Side-chain substitutions in a minibinder against a DUF3846 protein

The target was a DUF3846 domain-containing protein from Eubacteriales: MKVLMVEPGKSPYAAEIESGLKSLQAAVGGDIQAVYPYEDPVALICNEEGKLMGLPLNRALFDDDGHIYDIVSGNFLIVGLGEEDFTDLSPDLMEKYGEQFKYPEKFARIAGEIIAVKQPATNEHREKPMMHHSGPDL

The starting design was a minibinder of 66 residues: GPRKVYIREKVSDNEALVIEVLGGFLHAYTLNLDTGFFLLLQYIDVRHMKAREIRALAERLARRFR

Computed backbone of the complex, before any changes:
């Protein structure tokens, strides 16, 4: 199953994982939560316990007025929605959400409000993990 | 809305760990006491939680971030 992986402090990358609950749980490091913040046929899969575990803040979610209503903790994935299950993220949606999450976020307070502060993309300046399965240097 | 501080602990001469509820959301952050710089560590909707549950959560997060 083709997914977009989004890790705290890093630019996203495309990955291929086995289908099913166990693979999703491994990717987020625990029980999964699925949320549907977008109108595209996609799900955001994160760690259900990530906030209680104190996992690092990753990316903000915004309401229609542009205000932060949630901040995702820990790793999350963007996956495609099929008729009855999670499916491959389409190439077009992979590109769209790859661009949307390209810049890591930190969170500050300005004038009493929490804002997301975009950080430099990590792929161009720190040897990008590109579709790597853990392999030895040969 | 009303602000409630659950944790306020100095972690160094010029930094404090703060865990508070404002506007129905729990904020865990470090505060630089000299500059006022705010670094957010956690942000949780707690509108569905009772005060004892929020206090227990705040104490757990404080142990994590201390």
């Amino acid at each position: 199953m083709k997914v977009l992986m989004v890790e705290p402090g890093k630019s996203p990358y495309a990955a291929e994982i086995e289908s099913g609950l166990k693979s999703l749980q491994a990717a987020v490091g625990g029980d999964i939560q699925a949320v549907y913040p977008y109108e595209d046929p996609v799900a955001l899969i994160c760690n259900e316990e990530g906030k209680l575990m104190g996992l690092p803040l990753n990316r903000a979610l915004f309401d229609d007025d542009g205000h932060i209503y949630d901040i995702v903790s820990g790793n999350f994935l963007i996956v495609g929605l099929g008729e009855e299950d999670f499916t491959d993220l389409s190439p077009d949606l992979m590109e769209k959400y790859g661009e949307q999450f390209k810049y890591p976020e930190k969170f500050a307070r300005i004038a009493g409000e929490i804002i997301a502060v975009k950080q430099p993309a990590t792929n161009e300046h720190r040897e990008k993990p590109m579709m790597h399965h853990s392999g030895p240097d040969l | 809305g009303p602000r409630k501080v659950y944790i306020r602990e100095k972690v160094s001469d010029n930094e404090a760990l703060v865990i508070e509820v404002l506007g129905g959301f729990l904020h865990a952050y470090t505060l630089n006491l000299d500059t006022g710089f705010f670094l957010l560590l956690q942000y949780i909707d707690v509108r569905h939680m009772k005060a004892r549950e929020i206090r227990a959560l705040a104490e757990r997060l404080a142990r994590r971030f201390r």

The site had two neighboring parts. Target strand residues, including I71, S73, F107, A108, R109 and I114, met mainly the binder's fourth strand. Beside them, target K51 to G54 formed the end of a helix and the start of a loop, touched by that same strand and by the binder's helix. All structures and binding outcomes here were computed, and none was measured in an experiment.

Each trial made one substitution in the best design so far, called the reference, and was compared with it.

The first trial made L57V in the binder's helix, where leucine rested against target L52. The variant's predicted affinity for the target decreased sharply. No reliable bound arrangement emerged, so there were no new contacts to explain the loss, and the starting design remained the reference.

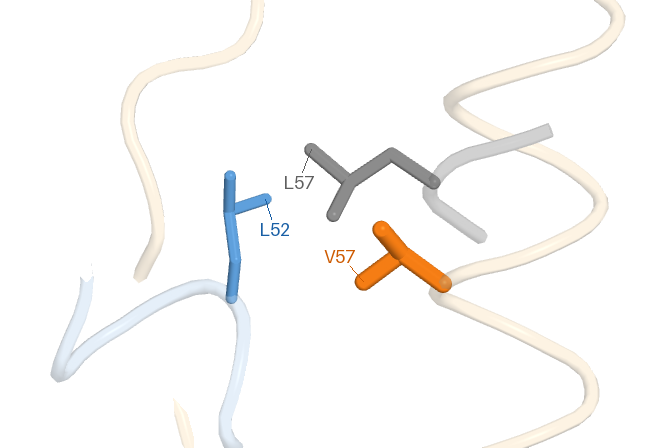
Binder L57V beside target L52, with the old side chain in gray, the new one in orange and the target in blue. Only one of the repeated predictions is pictured each time, with dashes for its possible hydrogen bonds; the text follows the consensus of the predictions, so the two can differ.

Trial 2 made L41Y on the fourth strand, where leucine only grazed target L57. Against the reference, the variant was predicted to bind far more weakly. It could not be placed on the target with confidence, perhaps because the larger, more polar tyrosine fitted poorly in the leucine's space.

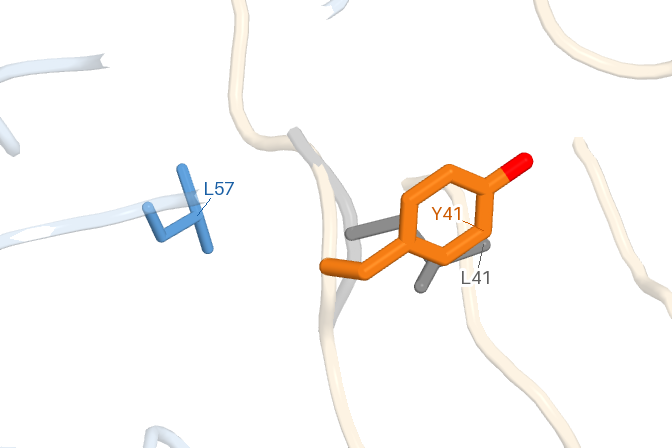
Binder L41Y with target L57.

Trial 3 made F25H on the third strand, where phenylalanine made slight contact with target Y69. The substitution was predicted to leave the binder holding the target much more tightly, and it was carried forward. Histidine formed a hydrogen bond to the backbone of target Y69, which a phenyl ring cannot do. Binder H27 and Y29 also gained hydrogen bonds to target R109, and binder L22 reached target G112. Meanwhile, binder L40 lost its backbone hydrogen bond with target F107, and binder L57 eased away from target L52. The benefit may have come from this wider resettling as well as from the histidine's own bond.

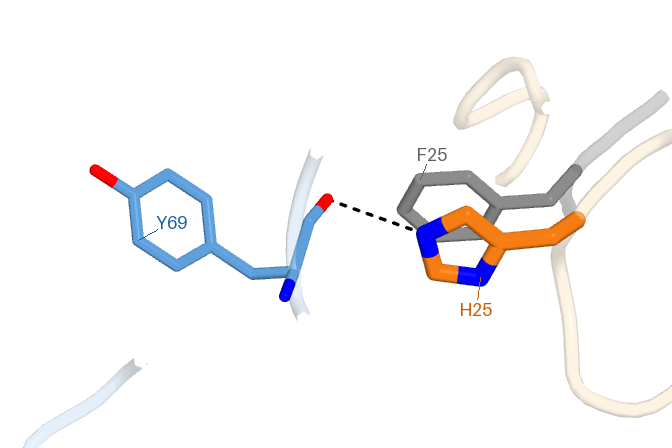
Binder F25H with target Y69.

Trial 4 made F65R near the end of the binder's helix, where the ring lay against target G54. Computed affinity fell steeply. Arginine found no lasting partner, and the binder shifted, gaining some contacts along its fourth strand but losing others, including the hydrogen bonds from H25 to target Y69 and from H27 to target R109. Glycine leaves the backbone exposed, and a flat ring probably covered it better than a flexible, charged chain.

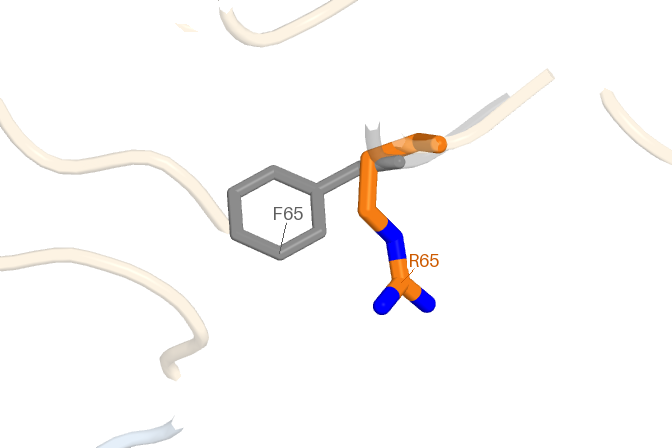
Binder F65R, with the old binder laid onto the new pose.

Trial 5 made L57V again, now alongside H25, with the leucine only brushing target L52. Compared with the reference, the variant was predicted to bind tighter, and it became the new reference. Valine sat against target L52, restoring that hydrophobic contact. Only F25H separated this variant from the one in the first trial, which suggests that the fit of the shorter side chain depended on how the rest of the binder was seated.

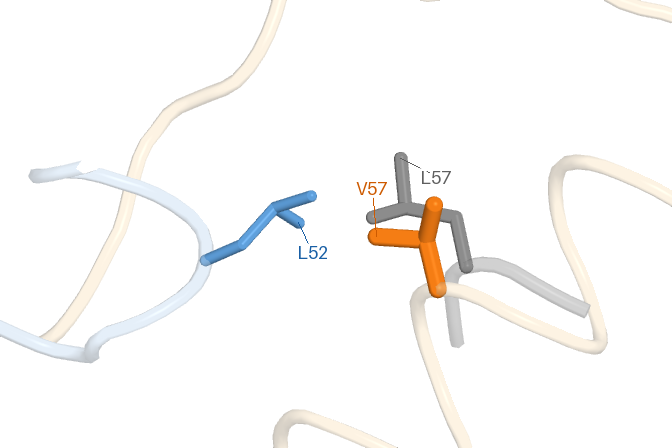
Binder L57V in trial 5, with target L52.

Trial 6 made Y43Q on the fourth strand. The tyrosine lay against target I71 and I114, and its backbone formed a hydrogen bond to target K51. In the prediction, Y43Q left the binder holding on far less tightly. No dependable pose was found, and polar glutamine was probably a poor partner for the hydrophobic isoleucines.

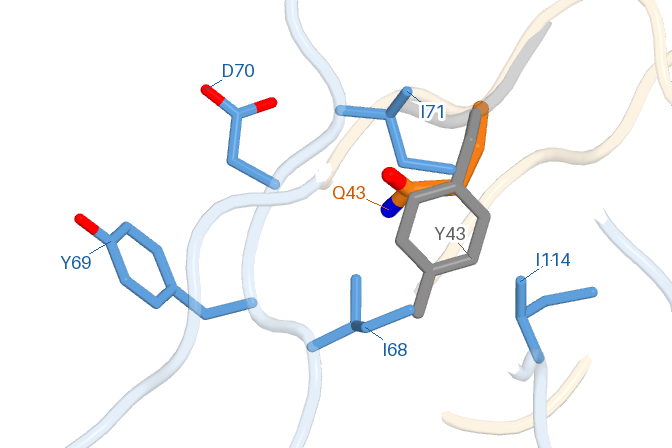
Binder Y43Q laid onto the earlier design's pose, with target I68, Y69, D70, I71 and I114.

Trial 7 made L41G, removing a side chain that only skimmed target L55 and L57. The variant's modelled affinity decreased greatly. Glycine kept the same faint contacts, while binder L22 lost touch with target G112, which hardly accounted for so large a drop. Since tyrosine also fared badly here, leucine may have been supporting the binder's own structure.

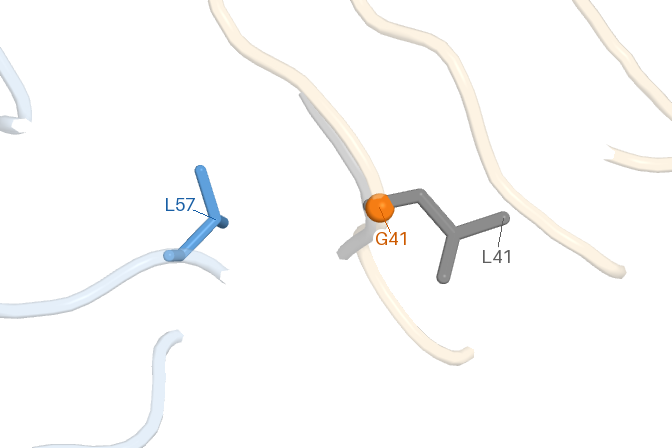
Binder L41G with target L57.

Trial 8 made L61F in the helix, where leucine lightly touched target K51 and L52. Set against the reference, the variant was expected to bind much more weakly. Phenylalanine made no consistent target contact. Binder R60 gained a hydrogen bond to the backbone of target L52, but binder L22 came away from target R109 and G112. The bulkier ring may have nudged the helix and altered the seating of the strands.

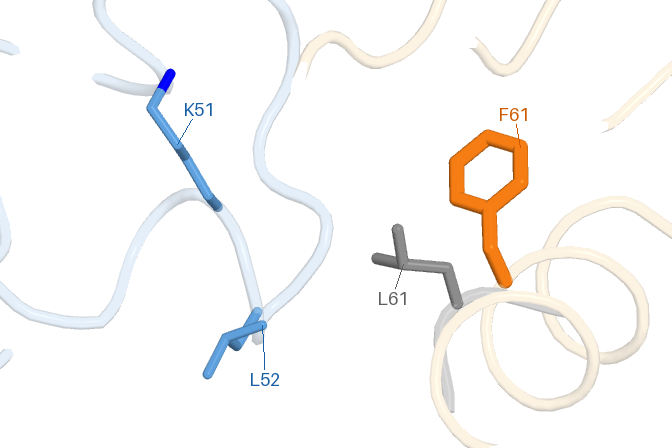
Binder L61F with target K51 and L52.

Trial 9 made Q42L on the fourth strand. Glutamine leaned on target K51 and formed hydrogen bonds to its backbone and to target S73. The substitution was predicted to loosen binding severely. The variant had no trustworthy bound pose. Leucine is similar in size, but its side chain cannot form hydrogen bonds, so it probably left polar target groups without a partner.

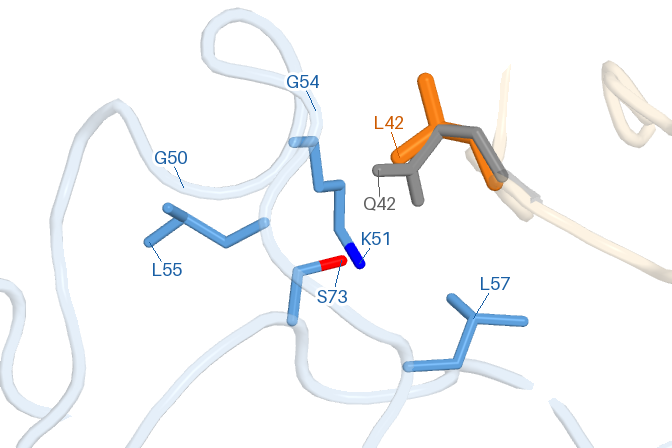
Binder Q42L with target G50, K51, G54, L55, L57 and S73.

Trial 10 made F38E on the same strand, where phenylalanine covered target A108, R109 and I114. Predicted affinity increased, and E38 joined H25 and V57 in the reference. Glutamate lay along target R109 and formed a salt bridge with it, while their backbones shared a hydrogen bond. Binder L40 regained its backbone bond with target F107, and binder F37 and H27 settled against target A108 and R109, respectively. Matching the arginine's charge likely helped the binder and target strands pair up.

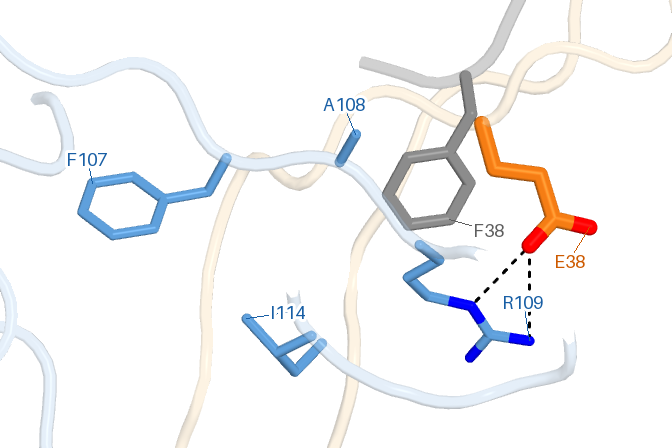
Binder F38E with target F107, A108, R109 and I114.

Trial 11 made V57P, replacing the helix valine that rested on target L52. Variant and reference were predicted to bind about equally, so valine stayed. Proline scarcely reached target L52, but binder L61 moved against it. Proline often disrupts helices, yet it was tolerated here, possibly because this neighbor took over the contact.

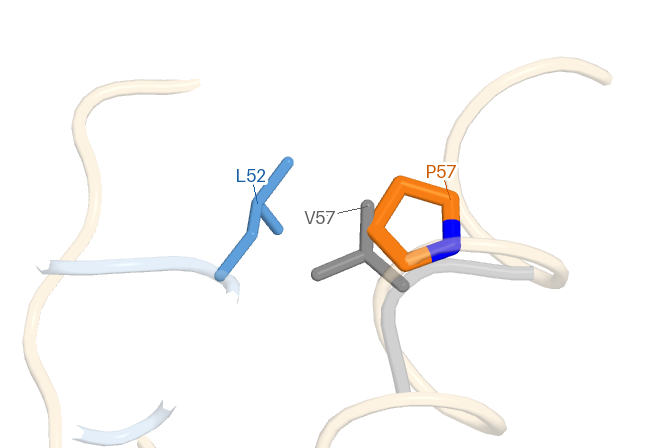
Binder V57P with target L52.

Trial 12 made F37W on the fourth strand, where phenylalanine touched target A108. The binder was expected to hold the target about as tightly as before, and the substitution was not kept. Tryptophan lay against target P136 instead, apparently trading one nonpolar contact for another of similar worth.

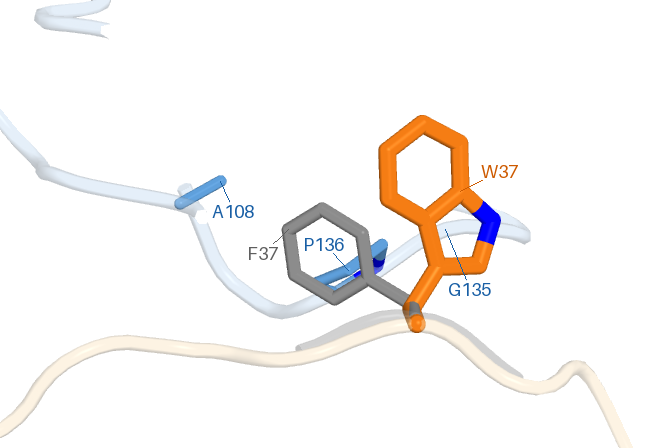
Binder F37W with target A108, G135 and P136.

Trial 13 made Y43V, replacing the tyrosine that touched target I71 and I114 and bonded through its backbone to target K51. Computed affinity was roughly maintained, and the reference stood. Valine kept only the contact with I114. Other losses included the hydrogen bond from binder Q42 to target K51, while binder R64 gained one to the backbone of target G54. Taken with Y43Q, this suggested that hydrophobic character mattered more here than an aromatic ring.

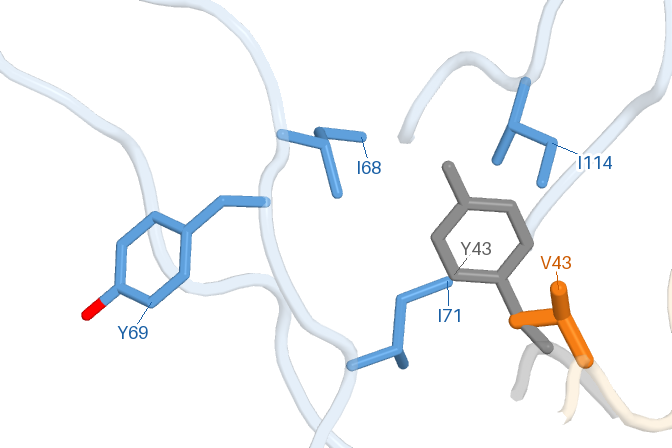
Binder Y43V with target I68, Y69, I71 and I114.

Trial 14 made Q42I, replacing the glutamine bonded to target K51 and S73. Relative to the reference, the variant was predicted to bind more weakly. Isoleucine rested on target G54 without forming hydrogen bonds, while binder F65 lost its contact there and binder R60 no longer lay against target L52. As with leucine, a purely nonpolar side chain seemed ill suited to this spot.

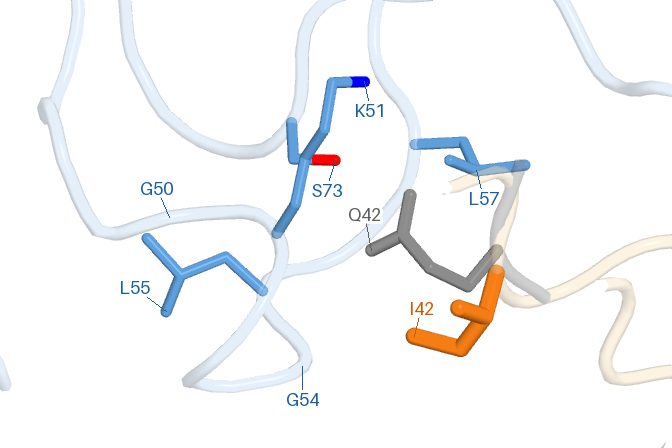
Binder Q42I with target G50, K51, G54, L55, L57 and S73.

Trial 15 made L39F on the fourth strand, where leucine had only a glancing contact with target F107. The substitution left predicted binding about as tight as before and was not carried forward. Phenylalanine made the same marginal contact, so its extra bulk probably added little to the interface.

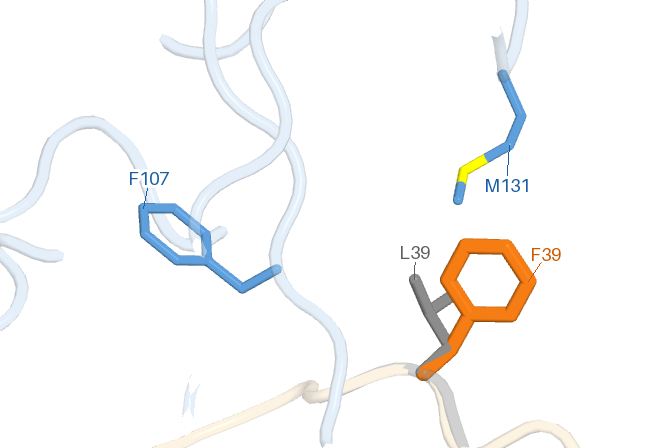
Binder L39F with target F107 and M131.

Trial 16 made Q42W, again replacing the glutamine that bridged target K51 and S73. The variant's modelled affinity was about unchanged, and glutamine stayed. Tryptophan lay on target G54 and formed hydrogen bonds to the backbone of target G54 and L55. Binder F65 and R60 lost the same contacts as with isoleucine, but binder R64 now engaged target G54. Unlike leucine and isoleucine, glutamine and tryptophan both carry a side-chain hydrogen bond donor, which may explain why such different shapes served equally well.

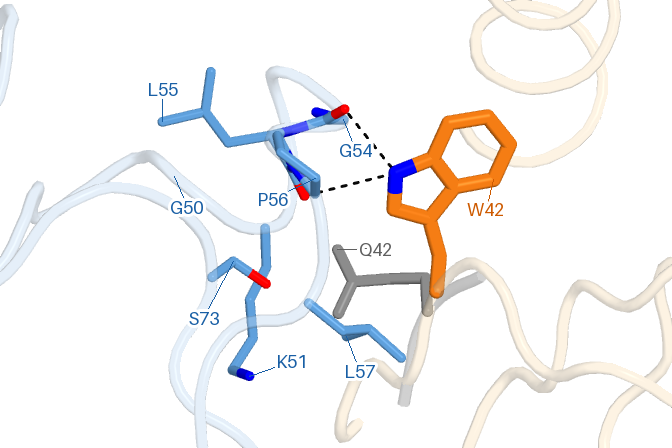
Binder Q42W with target G50, K51, G54, L55, P56, L57 and S73.

Trial 17 made E20Y on the second strand, where glutamate formed a salt bridge with target R109. Next to the reference, the variant was predicted to bind more weakly. Tyrosine lay against the arginine and formed a hydrogen bond to it, but binder H27 no longer rested on that residue, and binder L22 lost target G112. A neutral hydrogen bond probably could not replace the charge pairing, and the ring may have crowded its neighbors.

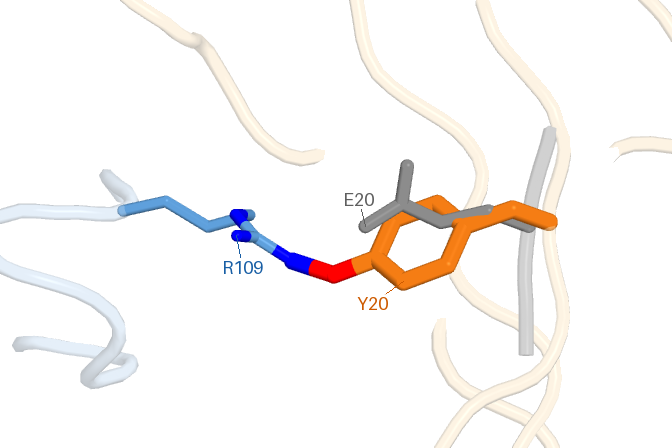
Binder E20Y with target R109.

The best design overall carried F25H, F38E and L57V, and was predicted to bind far better than the start, with a confidently modelled interface: GPRKVYIREKVSDNEALVIEVLGGHLHAYTLNLDTGFELLLQYIDVRHMKAREIRAVAERLARRFR

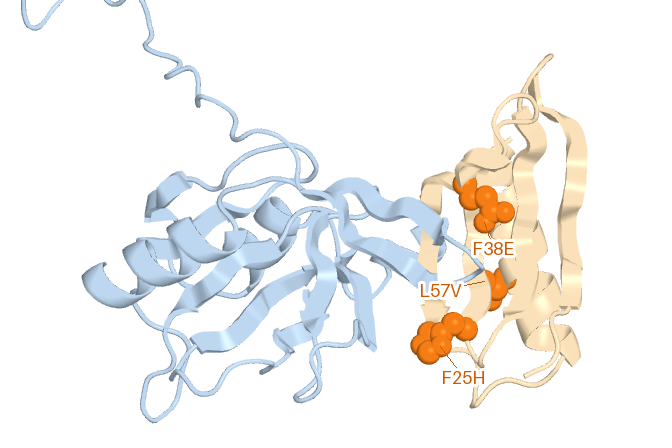
The whole final complex, with the target in pale blue, the binder in pale orange and the side chains that differ from the start as orange spheres.

The predictions favored a binder that surrounded target R109 with acidic side chains at positions 20 and 38, backed by hydrogen bonds from binder H27 and Y29. They also favored strand pairing, with the backbones of binder E38 and L40 bonded to target R109 and F107. Binder position 42 did best with a hydrogen bond donor, glutamine or tryptophan, and position 43 with a hydrophobic surface, tyrosine or valine, against target I114. Histidine was strongly preferred to phenylalanine at position 25, although its bond to target Y69 was not among the final design's main contacts.

On the binder's helix, the predictions favored phenylalanine at 65 over target G54 and valine at 57 against target L52, the latter only once H25 was present. They argued against purely nonpolar side chains at 42, glutamine at 43, arginine at 65 and trading the charge at 20 for tyrosine. Binder positions 37 and 39 accepted larger aromatics without gain, whereas L41 and L61 were best left alone, even though they hardly met the target.